# Mutating a minibinder against a bacterial O-methyltransferase

The target is a bacterial O-methyltransferase: MDQTQISLLQELEKFGKENDSQATRQDERMLNITADTGAFLALLIKATQAQKVLEIGTSNGYSTIWLADAVHPTGGHVTTIEMNERKAIRARENFRLANVEQSITLIVDQADEYLPSCNPHSFDFIFLDSERSHYTEWWPLVNTILKPGGLIAVDNAVSHQAELVAFTELVQQTPGMDTVLVPIGKGELLIWKQR

The starting minibinder is: SVAEELIDAVEEAIQLAERDDGSRPKSFKKLLKMLRFFFEEYVEEGEIDEESAERIRELLDELEELIEERYAEYLERKRRQ

A model of the two together, with the target as the first chain:
């Protein structure tokens, strides 16, 4: 990660904390992951040798920049989905400023409208960082598009654990899935799919 | 190379464990288990040379020791409070 990317990520961290402490509406909040979570996602991408990454929940692109940098050494690519057009505009600008735009495809759509268009087994790594109430509904599609041997990281697994109980149970009942909760940042639930 | 990326991943995990307060050893041990799983798969597939495999084993052992040391330090701080 070069100095321009480091400086931008630090600016986005500072802006996100300040903005979210002052915002009165949920859709005005950036809800960025922590820097520790960003480093952890990069670790996971390296450990799995992931090249095709899907993120659901772009916001201003903070986590997406971490993901894009992590796949860069292997020529990998990040697809990220954001339904809020204002956030998507901001994210595109941040990708350009970080010089990672060419490694990213930003989809402005609802996830349940986009996911059915994805081919089976098309992603090595999936990051779920969106509205948790939808994850049980999305799970059949997410499972289908994840490659055997692939990995999913689910954010907020400690801070919002109650919202994830049904989803976690559904995943644990799915044949061939292993789970682990790692309490880094706001908590990451890892799901890996057996080959 | 697969070996270089896995070395980097394990070194990052060590740094995360160093910054942790030591109160969550089970979670870090599960992360260690995941890293060992991918390491052993890559070794079985012939993706990692012997010298790199030796280095990665040393780093994984270091991570395990660090997790235990951080937990022991946490328990000691809690006892003093």
């Amino acid at each position: 990660m070069d100095q321009t990317q480091i400086s931008l990520l630090q600016e986005l961290e500072k802006f996100g904390k300040e903005n979210d402490s002052q915002a009165t509406r949920q859709d005005e909040r950036m809800l960025n992951i922590t820097a520790d979570t960003g480093a952890f996602l990069a670790l996971l991408i390296k450990a799995t040798q992931a090249q095709k990454v899907l993120e659901i929940g772009t916001s201003n692109g903070y986590s997406t920049i971490w993901l894009a940098d992590a796949v860069h050494p292997t020529g990998g690519h990040v697809t990220t989905i954001e339904m809020n057009e204002r956030k998507a505009i901001r994210a595109r600008e941040n990708f350009r400023l970080a010089n990672v735009e060419q490694s990213i495809t930003l989809i402005v759509d609802q996830a349940d409208e986009y996911l059915p268009s994805c081919n089976p087994h098309s992603f090595d790594f999936i990051f779920l960082d969106s509205e948790r109430s939808h994850y049980t509904e999305w799970w059949p599609l997410v499972n289908t598009i994840l490659k055997p041997g692939g990995l999913i990281a689910v954010d907020n697994a400690v801070s919002h654990q109650a919202e994830l109980v049904a989803f976690t149970e559904l995943v644990q009942q799915t044949p061939g899935m292993d789970t682990v909760l790692v309490p880094i940042g706001k908590g990451e639930l890892l799901i890996w799919k057996q080959r | 190379s697969v070996a270089e990326e896995l070395i980097d991943a394990v070194e990052e995990a060590i740094q995360l464990a160093e910054r942790d307060d030591g109160s969550r050893p089970k979670s870090f041990k599960k992360l260690l288990k995941m890293l060992r799983f991918f390491f052993e798969e890559y070794v079985e597939e012939g993706e990692i040379d012997e010298e790199s495999a030796e280095r990665i084993r040393e780093l994984l052992d270091e991570l395990e020791e660090l997790i235990e040391e951080r937990y022991a330090e946490y328990l000691e701080r809690k006892r003093r409070q």

All structures and binding changes here come from a computational model judging predicted interfaces, not from measurements.

## Helix 2 and the loop before it

The first variant puts serine in place of binder Glu41 and phenylalanine in place of Tyr42. Glu41 forms a salt bridge with target Arg195, and Tyr42 hydrogen-bonds to the backbone of target Ala47. It ranks level with the starting design, which remains the reference, the design to beat and build on. Ser41 hardly reaches Arg195, while Phe42 rests against target Thr48 and Gln49, perhaps offsetting the lost polar bonds.

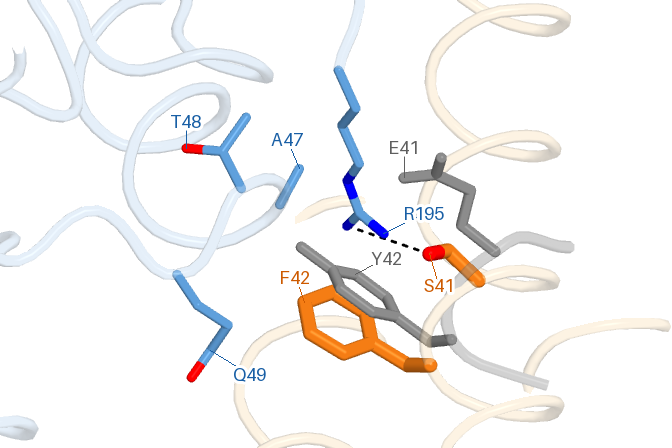
Ser41 and Phe42 (orange) replace Glu41 and Tyr42 (gray) near target Ala47, Thr48, Gln49 and Arg195 (blue). In every panel, a dashed line is a polar contact in that particular model; the discussion ignores those that don't recur across predictions.

Next comes tryptophan in place of Ser27, which hydrogen-bonds to the backbone of target Leu181. This ranks lower. The model finds no reliable placement, plausibly because an indole cannot fit where a small hydroxyl meets the backbone.

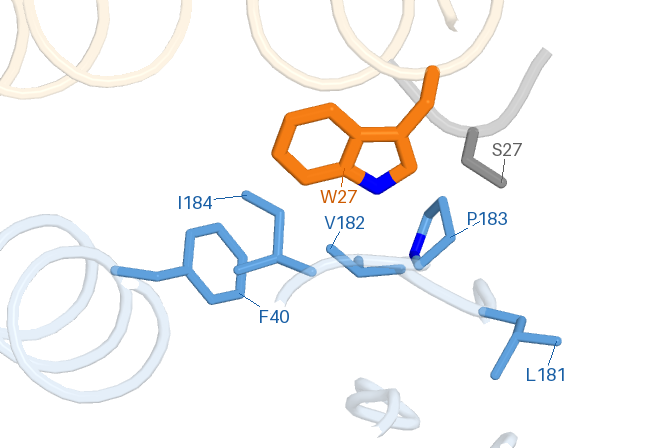
Tryptophan replaces Ser27 near target Phe40 and Leu181 to Ile184.

Isoleucine in place of Phe28 changes a residue with no consistent target contact. The variant ranks lower. Its binding mode is uncertain, and the contacts do not explain why.

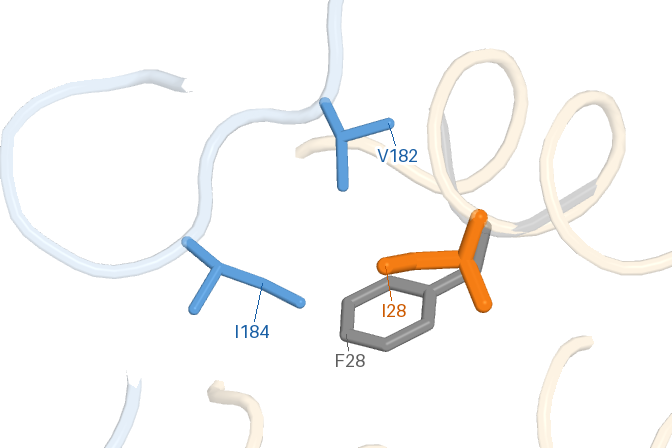
Isoleucine replaces Phe28 near target Val182 and Ile184.

In the binder's loop, histidine goes in place of Arg24, which lies against target Pro183. It ranks far higher, and His24 joins the reference. Histidine keeps that contact, and its compact ring may suit proline better than a long, flexible chain. Elsewhere, binder Glu5 reaches target Pro73, Glu12 reaches target Ala39 and Asp8 forms a salt bridge with target Lys46, although Met34 leaves target Leu190. Helix 1 may therefore sit better too.

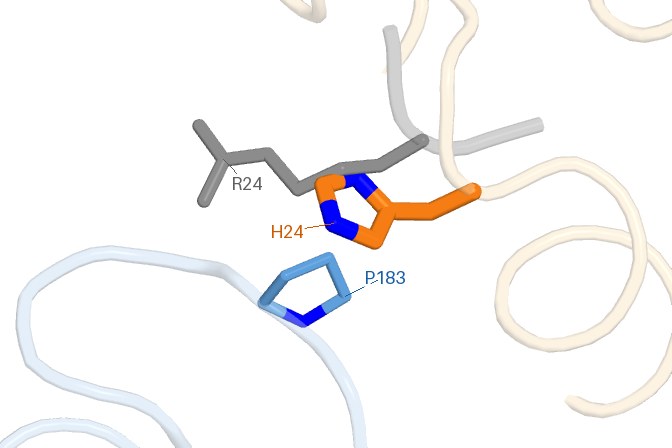
Histidine replaces Arg24 beside target Pro183.

## The helices facing target Asp36 to Gln49

Aspartate in place of Glu5 shortens a side chain touching target Lys46, Gln49 and Pro73. The result ranks lower. Asp5 hydrogen-bonds to Gln49 but loses the other partners, and binder Glu12 loses target Ala39, so reduced reach may be the cost.

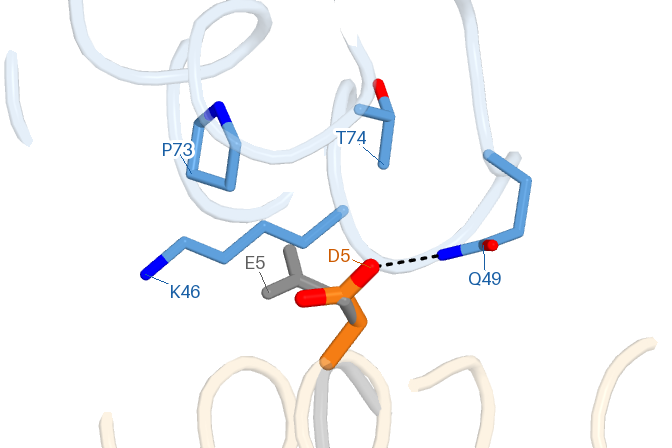
Aspartate replaces Glu5 near target Lys46, Gln49 and Pro73.

Binder Glu12 contacts target Ala39 and Leu43. With tyrosine in its place, the design ranks far lower. Tyr12 hydrogen-bonds to the backbone of target Asp36 and meets target Phe40, Leu43 and Ile184. However, binder Glu5, Leu6 and Asp8 lose target Pro73, Ala47 and Lys46, respectively, suggesting that the ring gains its contacts by displacing the start of helix 1.

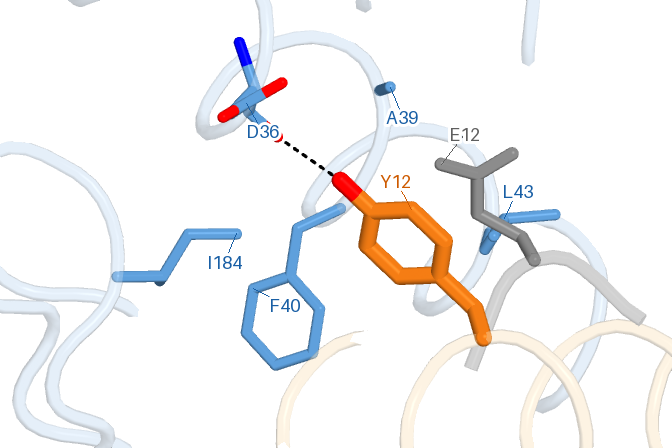
Tyrosine replaces Glu12 among target Asp36, Phe40, Leu43 and Ile184.

Methionine in place of Phe38 removes a ring lying against target Thr48 and Trp192. This variant ranks lower. Met38 touches target Ala47 and Thr48 but misses Trp192, and binder Asp8 loses its salt bridge. Either loss could contribute.

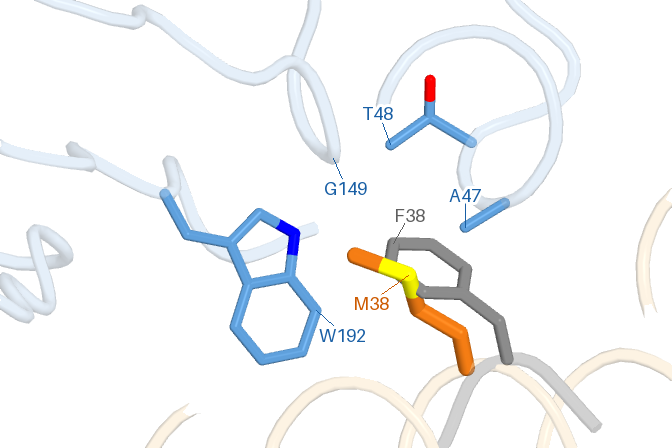
Methionine replaces Phe38 near target Ala47, Thr48 and Trp192.

Methionine in place of Leu6 alters a contact with target Ala47. It ranks higher, so Met6 is carried forward. The partner remains Ala47, leaving the gain unexplained by contacts, though an unbranched chain may settle more easily against alanine.

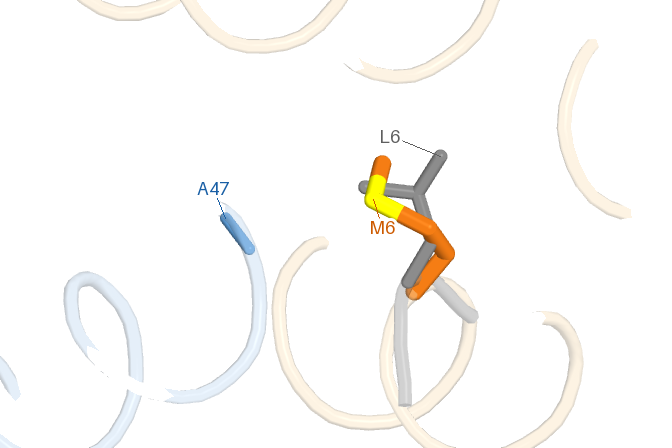
Methionine replaces Leu6 beside target Ala47.

## Around target Phe40 and Trp192

One variant combines tyrosine in place of Ser27, the partner of target Leu181's backbone, with lysine in place of Leu31, which touches target Phe40. The pair ranks far lower. No dependable complex emerges. Crowding at the backbone and a charge against a hydrophobic ring are both plausible causes.

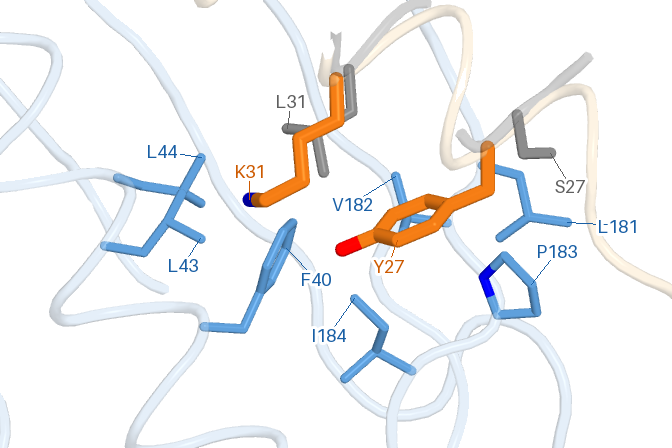
Tyr27 and Lys31, overlaid on the earlier pose, near target Phe40 and Leu181.

Asparagine goes in place of Leu16, which contacts target Asp36, Phe40 and Ile184. The design ranks far lower. The binder adopts a different pose, with Asn16 only grazing target Asn143, Thr174 and Pro175. A small polar amide probably cannot anchor it on the original hydrophobic patch.

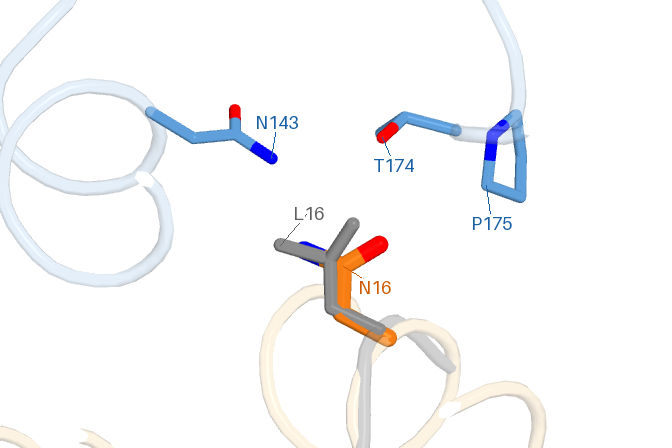
Asparagine replaces Leu16 near target Asn143, Thr174 and Pro175, with the old binder overlaid on the new pose.

With isoleucine in place of Phe37, a neighbor of target Trp192, the ranking is essentially unchanged and the reference stays. Ile37 still meets Trp192, and binder Phe38 gains target Ala47, so a ring seems optional at position 37.

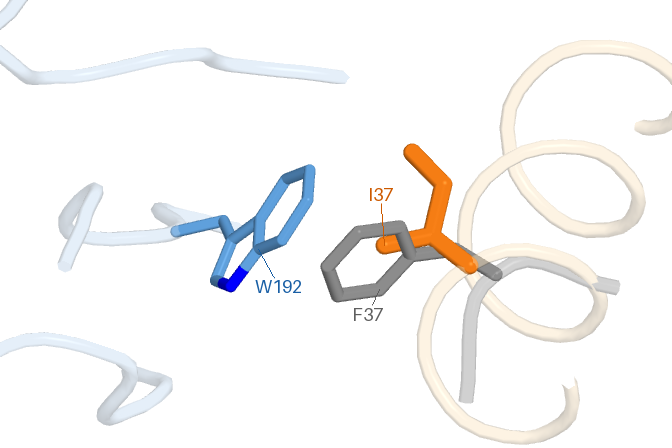
Isoleucine replaces Phe37 beside target Trp192.

Aspartate in place of Glu5 now accompanies phenylalanine in place of Leu16. Glu5 touches target Lys46, Gln49 and Pro73, while Leu16 touches target Asp36, Phe40 and Ile184. The combination ranks higher, and both mutations enter the reference. Asp5 contacts Lys46 and hydrogen-bonds to Gln49. Phe16 covers target Ala39, Phe40, Leu43 and Ile184, while binder Glu12 gives up Ala39. Since Asp5 alone ranks lower in an earlier background, broader hydrophobic coverage by Phe16 is a reasonable explanation, but that mutation is never tested alone.

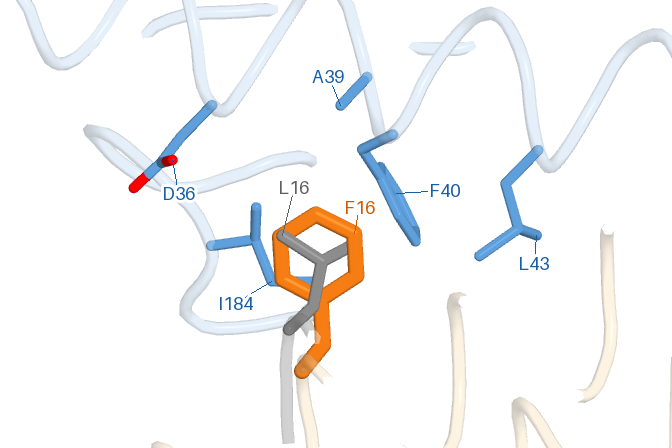
Phenylalanine replaces Leu16 among target Ala39, Phe40, Leu43 and Ile184.

Arginine in place of Gln15, which has no regular target partner, comes with methionine in place of Phe38, which touches target Thr48 and Trp192. They rank about even with the reference, and neither is kept. Arg15 finds no lasting contact. Met38 meets target Ala47 and Thr48 and this time retains Trp192, which may explain why methionine is tolerated here.

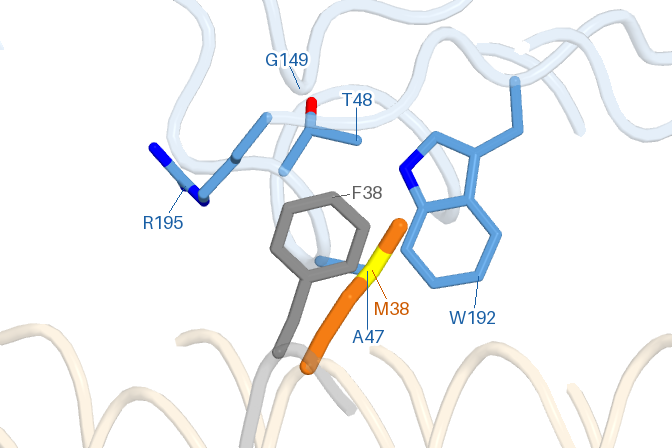
Methionine replaces Phe38 near target Ala47, Thr48, Trp192 and Arg195.

## The polar rim and the surface around target Ala47

Lysine goes in place of Arg19, which only brushes target Asp36. The rank hardly moves, so Arg19 stays. Lys19 forms a salt bridge with Asp36, but the cost of stripping water from both charges may cancel the benefit.

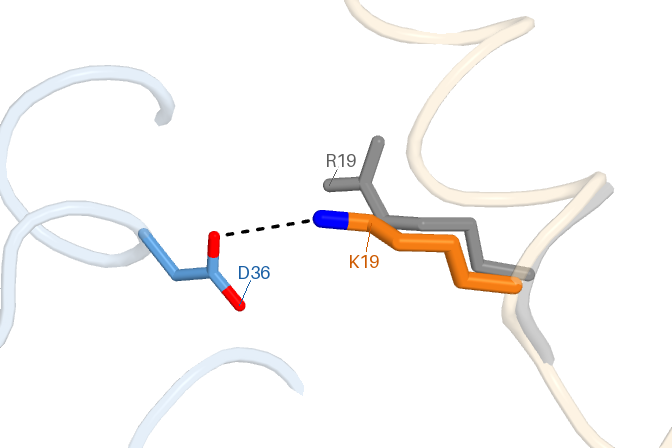
Lysine replaces Arg19 beside target Asp36.

The same mutation near target Asp36 is then paired with lysine in place of Tyr42, which hydrogen-bonds to the backbone of target Ala47 and Thr48 and touches Gln49. The result is roughly a tie and is not adopted. Lys19 again bridges to Asp36, Lys42 keeps only Gln49, and binder Met34 gains target Leu190. The tyrosine's hydrogen bonds appear dispensable, or are compensated.

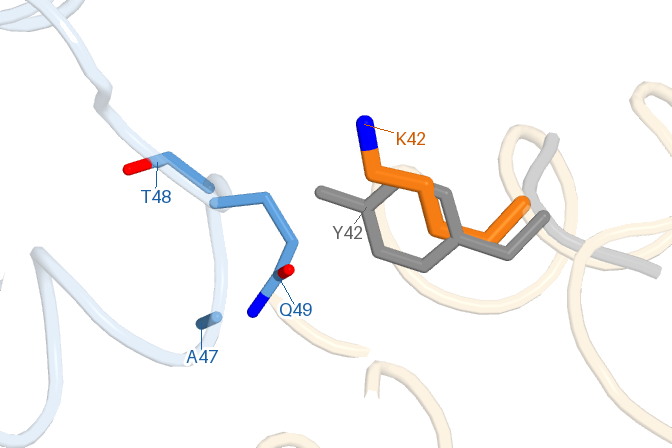
Lysine replaces Tyr42 near target Ala47, Thr48 and Gln49.

Proline in place of Leu35 changes a helix 2 residue in marginal contact with target Leu43 and Ala47. It ranks far lower. The binder cannot be placed reliably, probably because proline lacks the backbone NH needed within a helix and distorts this binding surface.

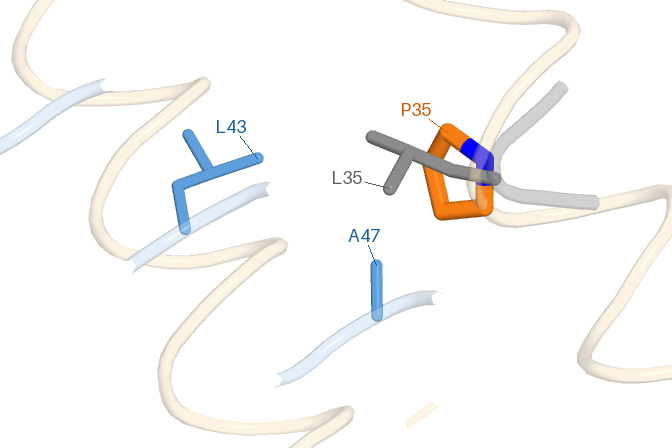
Proline replaces Leu35, overlaid on the earlier pose near target Leu43 and Ala47.

Another variant has lysine in place of Phe37, which contacts target Trp192, and glutamate in place of Arg55, a helix 3 residue without a stable target contact. It ranks alongside the reference, which stands. Lys37 still lies against Trp192, presumably through its hydrocarbon stem. Glu55 finds no partner, and binder Met34 picks up target Leu190.

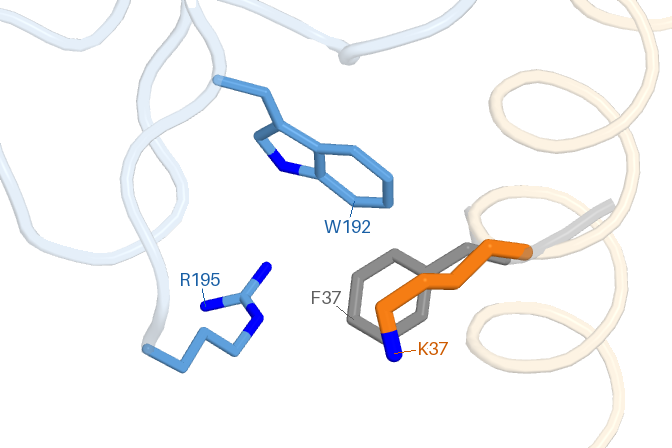
Lysine replaces Phe37 near target Trp192 and Arg195.

Valine in place of Ala9, which touches target Leu43 and Ala47, is combined with alanine in place of Phe38, which touches target Thr48 and Trp192. Together they rank far lower. Val9 adds target Lys46, while Ala38 merely skims Ala47. Binder Val2, Asp5 and Met6 lose target Gln49, Lys46 and Ala47, respectively, although Lys30 bonds to the backbone of target Thr179 and Met34 reaches target Leu44. Valine may wedge helix 1 away and alanine may leave a cavity, but their effects cannot be separated.

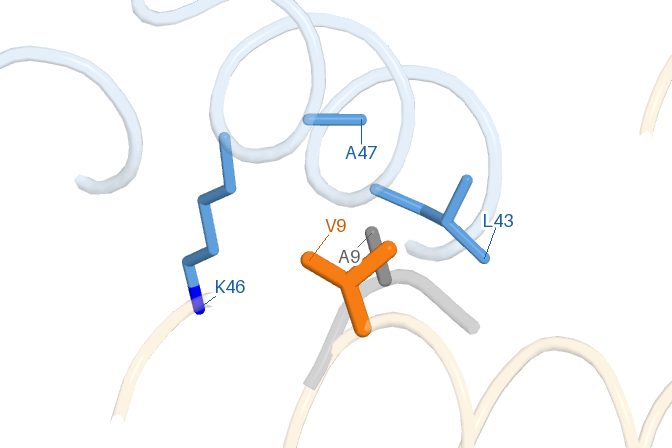
Valine replaces Ala9 near target Leu43, Lys46 and Ala47.

## The whole interface

The best design carries Asp5, Met6, Phe16 and His24, and ranks far higher than the start, with a confidently predicted interface: SVAEDMIDAVEEAIQFAERDDGSHPKSFKKLLKMLRFFFEEYVEEGEIDEESAERIRELLDELEELIEERYAEYLERKRRQ

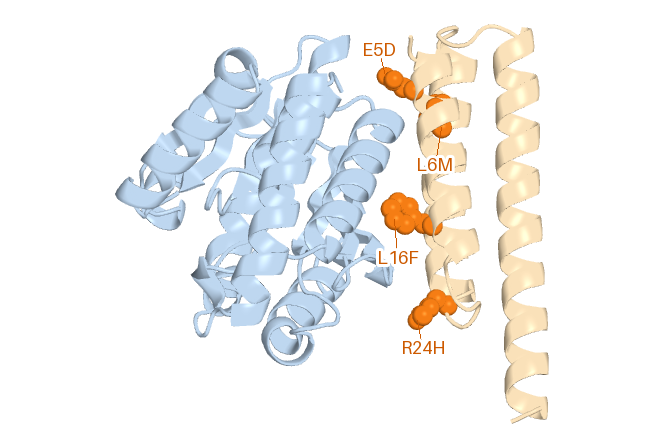
The final complex, with the target pale blue, the binder pale orange and the mutated side chains as orange spheres.

The predictions favor a hydrophobic center presented by two intact helices. Binder position 16 suits a large nonpolar side chain, such as phenylalanine, over target Phe40, Leu43 and Ile184, with Leu31 also covering Phe40. Position 38 appears to need enough nonpolar bulk to reach target Trp192. Methionine is preferred at position 6 against target Ala47, and histidine at 24 against target Pro183, while a small serine at 27 bonds to the backbone of target Leu181.

Binder positions 19, 37, 41 and 42 tolerate the substitutions tried, and an extra salt bridge to target Asp36 brings no predicted gain in binding. The model disfavors bulky rings at 12 or 27, asparagine at 16, isoleucine at 28 and proline within helix 2. It also gives no assured reward for new contacts when neighboring residues lose theirs.